User: The target is large ribosomal subunit protein uL18, from bacteria.

Target sequence: MDKNKIKQAKRIRRRGRVRARVSGTASCPRLSVFRSNRGFYVQIINDETGKTIVSASAGEVKITGKKTVVSLELGKLMARKATAKGVGRVVFDRNGYKYHGRVKAFAQGVRAGGLEF

Starting minibinder: QEPFLGYSPGQLRDLKHLVAHEAGAEFEAVLAAFASPAGQEALRRVEEELAPDSDEPPDPMDVVRALRREYRRLQ

Co-folded model of the target and the binder:
């Protein structure tokens, strides 16, 4: 049995299992993140309807600075957009990214902006 | 299964949520369009367009724009 195929299958199965267990509802929608070298994009999804309630990107943040500072402000912006739509609580979906750097800073900003998760 | 442009299946699903949101379409309709044979061919075209000689994955917004374009063509 090919050890490389076993390792790949375990990684794919592990990610799929985490993904399958994280789901949002109308009252507690899913906050999903996407990170790239050039950008950071976030959305809040009602998985019951398949609708994105709000979305935002790092490009909407008007301040300049370190990527983590921009991510913190993006978190606050996302919390404001969520509150405007009546969302106070979310399930945070890291989308397979580790909880550090920009992802951590974003999450801290979301909490500072008043969303619970 | 091989990842699309280095994205996991869950990540690709969330990119399609964004496509539906920006296109004003139902999410299930976007899923169905890309599951069709024509949709699968469109995904391969996007892979060819956005994954040239770079080792870095493409920016998610470039991927969403390309997928939205292909979704509109499939309609």
């Amino acid at each position: 049995m090919d050890k490389n195929k076993i390792k790949q299958a375990k990684r794919i199965r592990r990610r799929g299992r985490v993904r399958a267990r994280v789901s949002g509802t109308a009252s507690c929608p899913r906050l999903s993140v996407f990170r790239s070298n050039r950008g950071f994009y976030v959305q809040i999804i009602n998985d019951e309807t398949g609708k994105t309630i709000v979305s935002a990107s790092a490009g909407e943040v008007k301040i300049t600075g370190k990527k983590t500072v921009v991510s913190l402000e993006l978190g606050k912006l996302m919390a404001r957009k969520a509150t405007a739509k009546g969302v106070g609580r979310v399930v945070f979906d890291r989308n397979g990214y580790k909880y550090h750097g920009r992802v951590k800073a974003f999450a801290q900003g979301v909490r500072a902006g008043g969303l619970e998760f | 299964q091989e990842p699309f442009l280095g994205y996991s299946p869950g990540q690709l699903r969330d990119l399609k949520h964004l496509v539906a949101h920006e296109a004003g379409a139902e999410f299930e309709a976007v899923l169905a369009a890309f599951a069709s044979p024509a949709g699968q061919e469109a995904l391969r075209r996007v892979e060819e367009e956005l994954a040239p000689d770079s080792d870095e994955p493409p920016d998610p917004m470039d991927v969403v724009r390309a997928l939205r374009r292909e979704y509109r063509r499939l309609q």

Every structure here is computed rather than measured, and each effect described rests on a prediction model's assessment of the interface.

The first candidate is L18D + E22M. In the binder's first helix, Leu18 rests against target Gln43, while Glu22 has no steady partner. What happens?

Model: It is far less likely to bind than the start, by the model. No reliable pose emerges, so the new contacts are unknown. Putting a short, charged side chain at a packing position may be costly, though Met22 could also contribute. The start remains the running best.

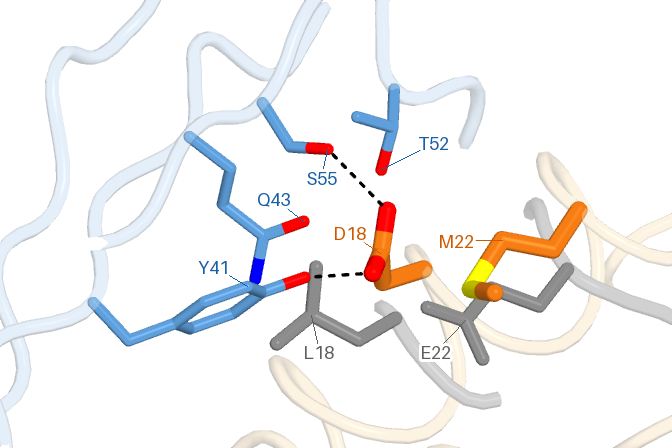
L18D + E22M near target Tyr41, Gln43, Thr52 and Ser55, with old side chains gray, new ones orange and target residues blue. These views use one predicted model apiece and draw its polar contacts as dashes; only those that persist from model to model count as bonds in the text.

User: What about Y7M + R13Q + P60L? The binder's loop residue Tyr7 lies against target Phe34, Arg13 has no stable contact, and Pro60 in helix 4 meets target Phe34 and Ser36.

Model: The model rates this candidate less likely to bind. Met7 loses Phe34, Gln13 grazes target Arg21, and Leu60 sits against target Phe34 and Tyr41. The binder shifts, gaining bonds to target Arg21 and Arg38 but losing hydrogen bonds to target Asn37 and the Asn95 backbone. Poorer packing around Phe34 is one possible cause.

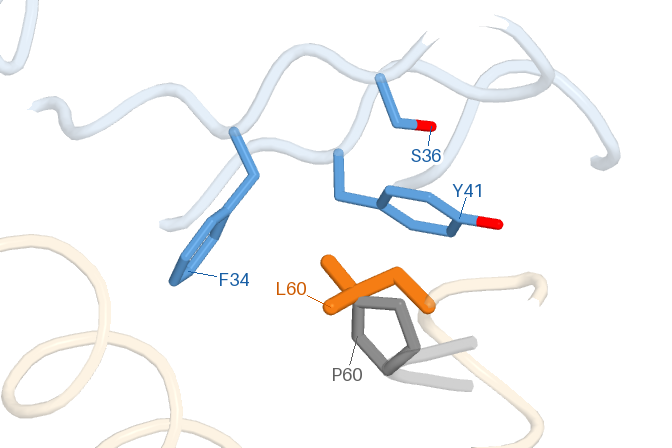
P60L beside target Phe34, Ser36 and Tyr41.

User: And F27P + E47K + D59T? Binder Phe27 in helix 2 covers target Gly50, Glu47 makes no lasting contact, and the loop residue Asp59 hydrogen-bonds to target Ser36.

Model: Binding is less likely, by the model. Pro27 touches target Gly50 and Lys51, Lys47 finds no partner, and Thr59 trades the hydrogen bond for packing against target Arg38. The pose moves, and binder Gln11 loses its bond to the target's Asn95 backbone. Removing two acids may also suit this basic target poorly.

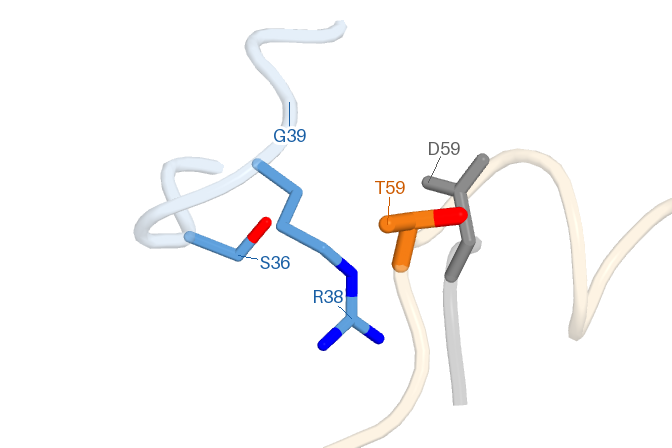
D59T with target Ser36, Arg38 and Gly39.

User: How does G10P + R13T + L18M fare? All lie in the binder's first helix, where Gly10 and Arg13 have no steady contacts and Leu18 meets target Gln43.

Model: This candidate is more likely to bind, by the model, and becomes the running best with all three substitutions. Pro10 makes a backbone hydrogen bond to target Arg21, Thr13 stays free, and Met18 keeps Gln43. In the shifted pose, binder Asp14 and Asp59 gain salt bridges to target Arg21 and Arg38 respectively, though binder Arg65 comes close to the like-charged Arg38. Proline may steady the start of the helix, but the credit belongs to the group.

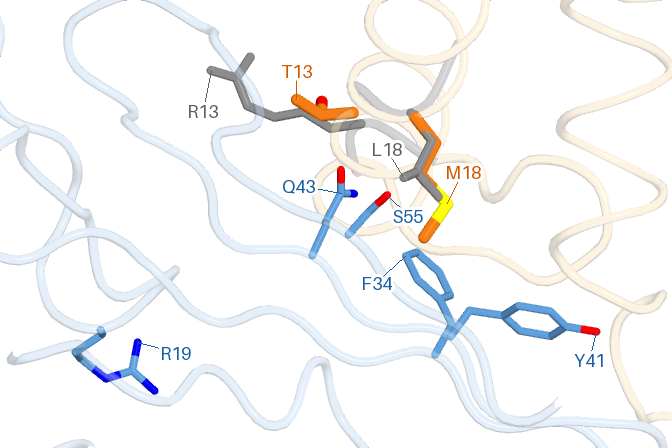
L18M and R13T among target Arg19, Phe34, Tyr41, Gln43 and Ser55.

User: Building on that, what does P3E + R65E do? Binder Pro3, in the opening loop, has no regular partner, and Arg65 in helix 4 sits near target Arg38.

Model: The model again finds binding more likely, and both substitutions join the running best. Glu3 brushes target Arg14, while Glu65 has no steady contact. The likely reason is electrostatic: an arginine leaves the neighborhood of another arginine, and the binder grows more negative opposite a positive target.

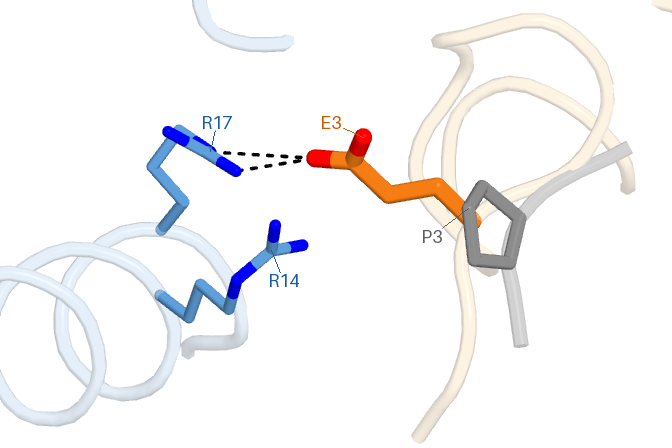
P3E near target Arg14 and Arg17.

User: What about P10G + M18L, restoring two starting residues? Binder Pro10 now both rests on and bonds to target Arg21, and Met18 lies against target Phe34 and Gln43.

Model: That candidate is far less likely to bind than the running best, by the model. Gly10 loses Arg21, and Leu18 keeps Gln43 but exchanges Phe34 for target Tyr41. The binder slides, gaining hydrogen bonds to target Ser55 while giving up contacts with target Asn95 and Gly50. So at least one of Pro10 and Met18 appears important, perhaps for seating the helix.

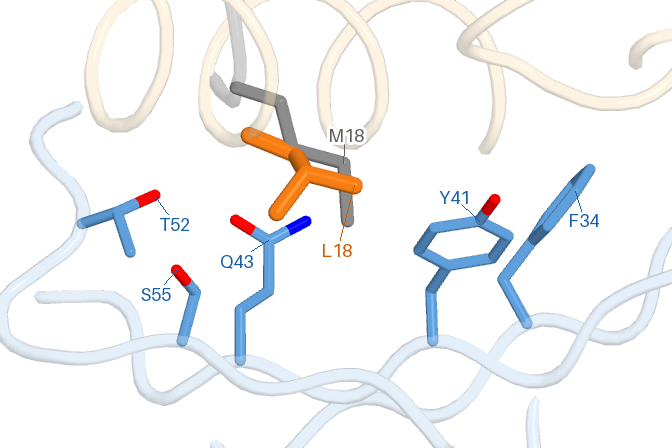
M18L surrounded by target Phe34, Tyr41, Gln43, Thr52 and Ser55.

User: And D59E + D62E? Binder Asp59 hydrogen-bonds to target Ser36 and Tyr41 and forms a salt bridge with target Arg38, as does Asp62 in helix 4.

Model: By the model, it is much less likely to bind. Both glutamates keep their salt bridges, and Glu59 keeps the hydrogen bonds and adds one to the Arg38 backbone, although it stops packing against Tyr41. The contacts hardly explain so large a drop. Possibly the shorter aspartates hold this region more rigidly.

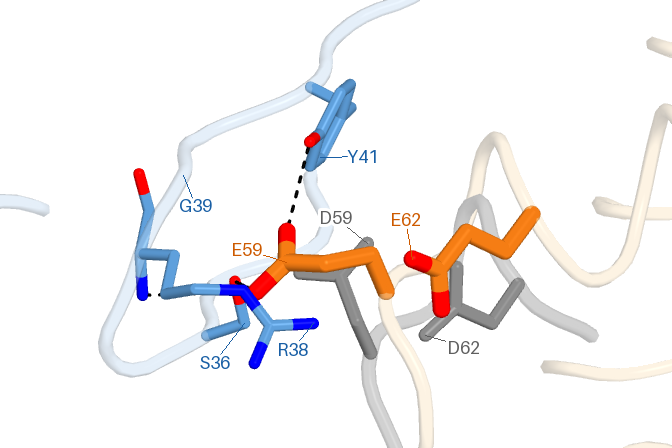
D59E + D62E facing target Ser36, Arg38, Gly39 and Tyr41.

User: What follows from L12Q + E26S? Binder Leu12 in helix 1 has no stable target contact, and the loop residue Glu26 pairs with target Lys51.

Model: The model makes binding far less likely. Neither new residue holds on to the target, and the Lys51 salt bridge disappears. That loss is a plausible cause, though replacing a leucine with a polar residue might also disturb the binder's own fold.

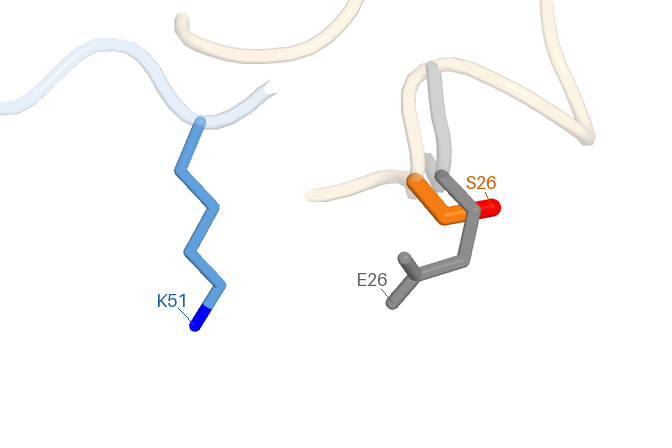
E26S opposite target Lys51.

User: How about L15M + F27Y + D62E? Binder Leu15 in helix 1 touches target Phe34, Phe27 covers target Gly50, and Asp62 pairs with target Arg38.

Model: This one is much less likely to bind, by the model. Each new residue keeps its predecessor's partner, but the pose shifts. Binder His21 gains a hydrogen bond to target Ser55, while Tyr7 leaves target Phe34 and Asp59 loses its hydrogen bond to target Tyr41. Even conservative substitutions can apparently unsettle neighboring contacts.

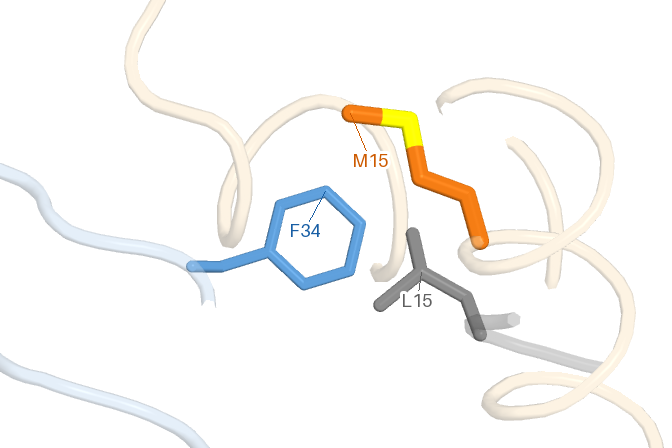
L15M next to target Phe34.

User: And P60M + D62T? Binder Pro60 nestles among target Phe34, Ser36 and Tyr41, and Asp62 has its salt bridge to target Arg38.

Model: Binding becomes far less likely, by the model, which cannot place the binder with confidence. Threonine cannot form a salt bridge, and methionine lacks the compact ring that may both fit this spot and start helix 4. Either could be responsible.

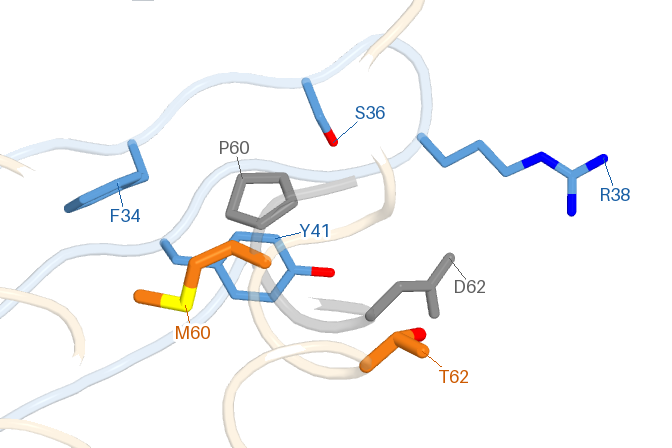
P60M + D62T with target Phe34, Ser36, Arg38 and Tyr41.

User: What does E3D + H17M do? Binder Glu3 only skims target Arg14. His17 in helix 1 lies on target Ile45 and Gly50 and hydrogen-bonds to the Gly50 backbone.

Model: The model judges it much less likely to bind. The pose shifts, and Asp3 lightly touches target Ile12, Arg14, Arg15 and Gly16. Met17 preserves the packing but not the hydrogen bond, which suggests this site wants a polar group as well as bulk, though Asp3 may share the blame.

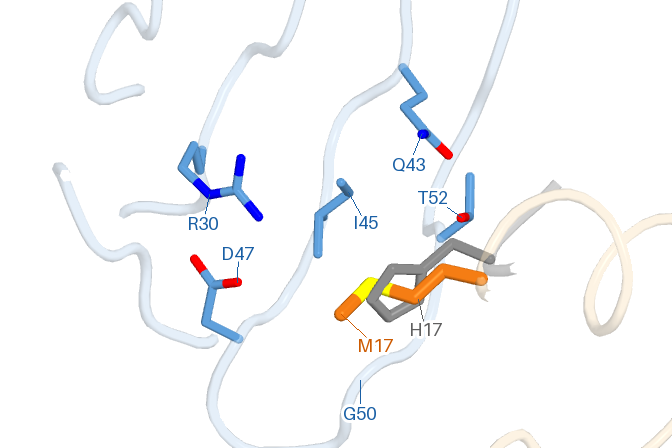
H17M near target Arg30, Gln43, Ile45, Asp47, Gly50 and Thr52.

User: What about E26A + M61R + D62E? Binder Glu26 pairs with target Lys51, Met61 in helix 4 leans on target Tyr41, and Asp62 pairs with target Arg38.

Model: It is far less likely to bind, by the model. Arg61 still reaches Tyr41, but both salt bridges vanish, and binder Asp59 stops packing against Arg38. The added positive charge near Arg38 may compound those losses.

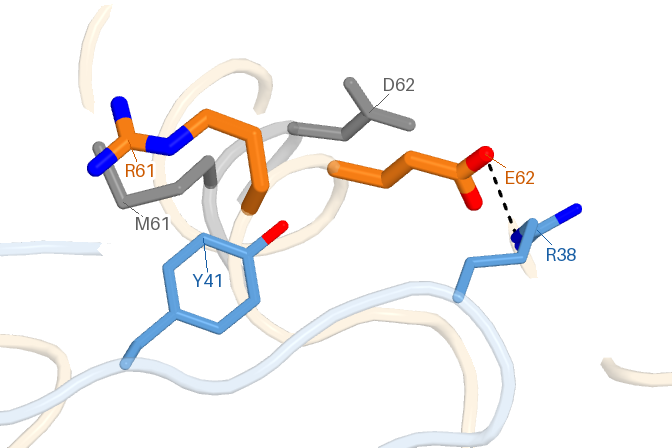
M61R + D62E beside target Arg38 and Tyr41.

User: And Q1N + E56Y? Both are binder loop positions with faint contacts, Gln1 to target Val18 and Glu56 to target Ser36 and Asn37.

Model: The model finds this candidate much less likely to bind. Asn1 makes a backbone hydrogen bond to target Arg15, and Tyr56 just grazes Asn37. These small differences do not account for the result, though losing an acid near a basic loop might matter.

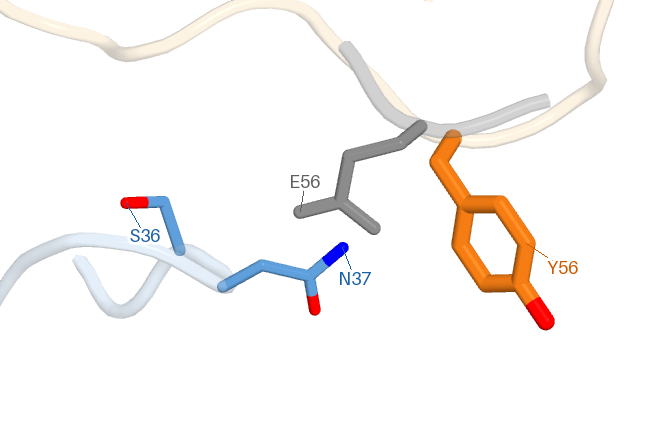
E56Y by target Ser36 and Asn37.

User: How does Q1L + Q11N + D62N turn out? Binder Gln1 brushes target Val18, Gln11 in helix 1 rests on target Phe34 and bonds to the Asn95 backbone, and Asp62 pairs with target Arg38.

Model: Far less likely to bind, by the model, and without a dependable pose. Asn11 may be too short to reach Asn95, and Asn62 lacks the charge for a salt bridge. Their effects cannot be separated from each other or from Leu1.

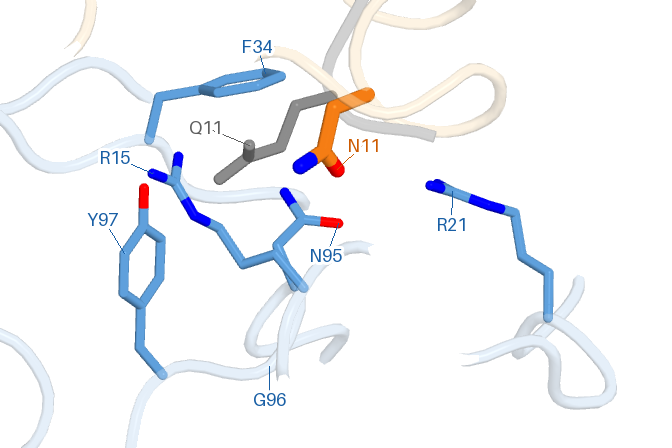
Q11N among target Arg15, Arg21, Phe34, Asn95, Gly96 and Tyr97.

User: What about D59S + D62R? Both binder aspartates engage target Arg38, and Asp59 also bonds to target Ser36 and Tyr41.

Model: By the model, binding is much less likely, and no arrangement is convincing. Arg38 loses both acidic partners and is offered another arginine, so repulsion probably replaces attraction.

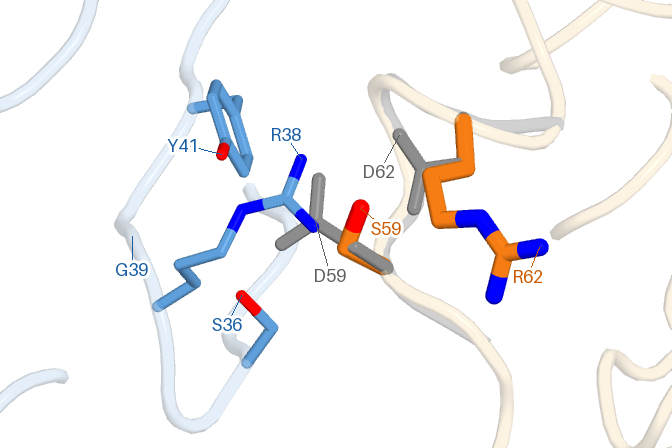
D59S + D62R laid onto the earlier design's pose, with target Ser36, Arg38, Gly39 and Tyr41.

User: And D14G + F27H + P60F? Binder Asp14 in helix 1 forms salt bridges with target Arg21 and Arg30, hydrogen-bonds to Ser32 and Gln43, and touches Phe34, despite sitting near the target's Asp93. Binder Phe27 covers target Gly50, and Pro60 meets target Phe34, Ser36 and Tyr41.

Model: This candidate is far less likely to bind, by the model, and its placement is uncertain. Glycine removes the side chain at the center of a polar network and tends to weaken helices. Phe60 may also crowd its site, and His27 offers a more polar ring.

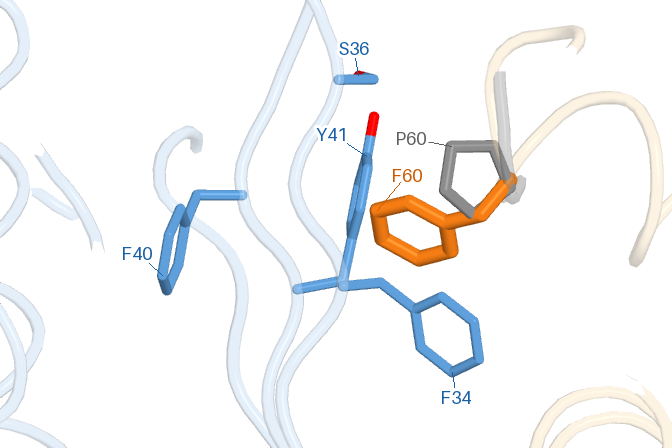
P60F laid onto the earlier design's pose, near target Phe34, Ser36, Phe40 and Tyr41.

User: What does E56R + D62A do? Binder Glu56 lightly touches target Ser36 and Asn37, and Asp62 pairs with target Arg38.

Model: The model considers it much less likely to bind. Arg56 settles against Asn37, but Ala62 has no partner, and binder Asp59 loses its own salt bridge to Arg38. The acids here seem to work together, and a nearby arginine may weaken their pull.

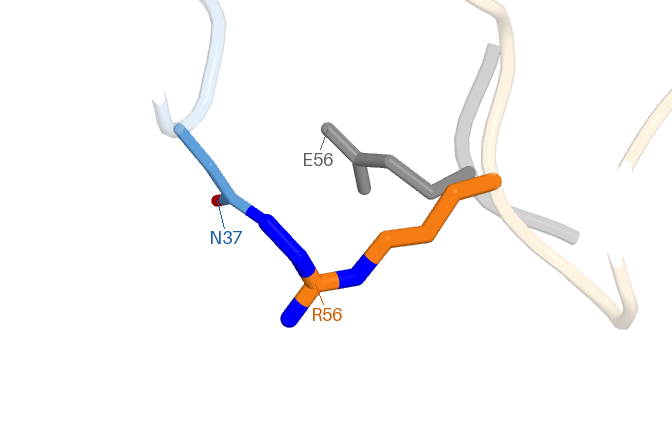
E56R beside target Asn37, with the old binder laid onto the new pose.

User: How about Y7R + P10K + M61E? Binder Tyr7 rests on target Phe34, Pro10 engages target Arg21, and Met61 lies against target Tyr41.

Model: Binding is far less likely, by the model, with no trustworthy pose. Three packing residues become charged, and Arg7 and Lys10 would probably face an arginine-rich surface. Lost packing and repulsion are both plausible causes.

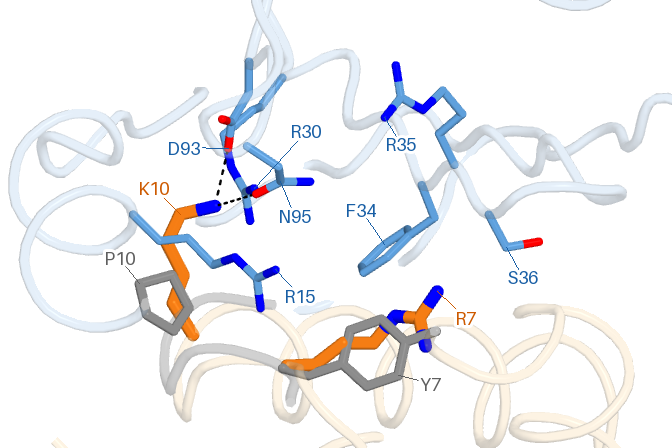
P10K and Y7R near target Arg15, Arg30, Phe34, Arg35, Ser36, Asp93 and Asn95.

User: And Y7F + M18L + M61Q? Binder Tyr7 touches target Phe34, Met18 spans target Phe34 and Gln43, and Met61 meets target Tyr41.

Model: The model rates it much less likely to bind and settles on no clear pose. Both candidates that restore Leu18 do badly, which fits a preference for flexible methionine. However, the missing hydroxyl at position 7 or polar Gln61 could also be responsible.

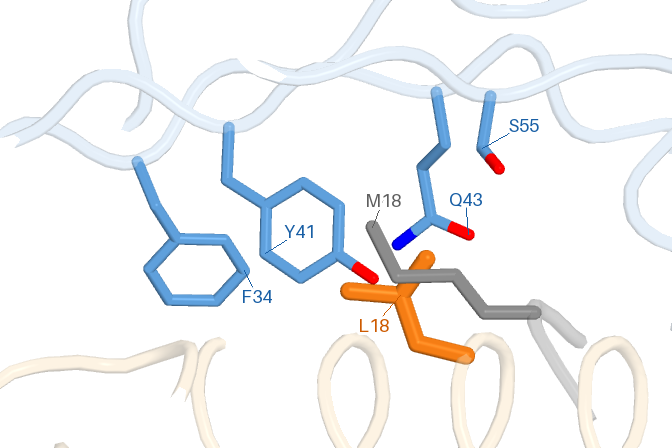
M18L with target Phe34, Tyr41, Gln43 and Ser55.

User: Which design is best overall?

Model: The one carrying P3E + G10P + R13T + L18M + R65E. By the model, it is far more likely to bind than the start, and its predicted interface is confident.

Final sequence: QEEFLGYSPPQLTDLKHMVAHEAGAEFEAVLAAFASPAGQEALRRVEEELAPDSDEPPDPMDVVEALRREYRRLQ

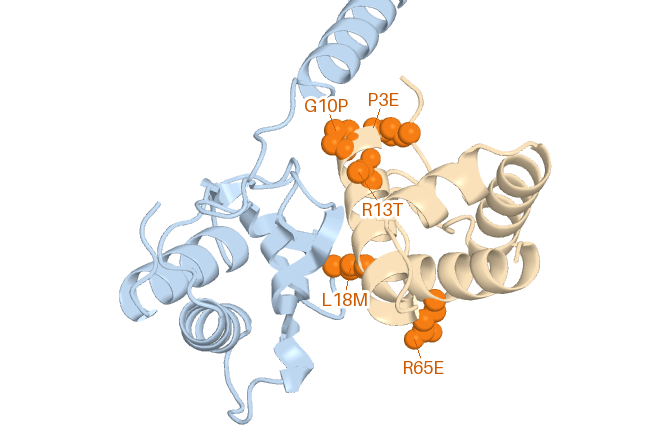
The whole final complex, with the target pale blue, the binder pale orange and side chains that differ from the start as orange spheres.

User: So what does this target want from a binder?

Model: The predictions favor close packing on the target's exposed strands, with acids meeting the surrounding basic residues. Since substitutions come in groups, each single-position preference is an inference.

Target Phe34 is the hub, covered by binder Tyr7, Gln11, Leu15, Met18 and Pro60, while Met61 covers neighboring Tyr41. These positions suit uncharged side chains of closely matched shape. Binder Phe27 and His21 extend the packing to target Gly50 and Thr52.

For polar contacts, the predictions favor Pro10 against target Arg21, Gln11 reaching the Asn95 backbone, and His17 bonding to the Gly50 backbone. They favor Asp14 for target Arg21 and Arg30, Glu26 for target Lys51, and short aspartates at 59 and 62 for target Arg38.

They disfavor new positive charge near the target's arginines, removing or lengthening those acids, charging the packing positions, and replacing Pro60 with something larger.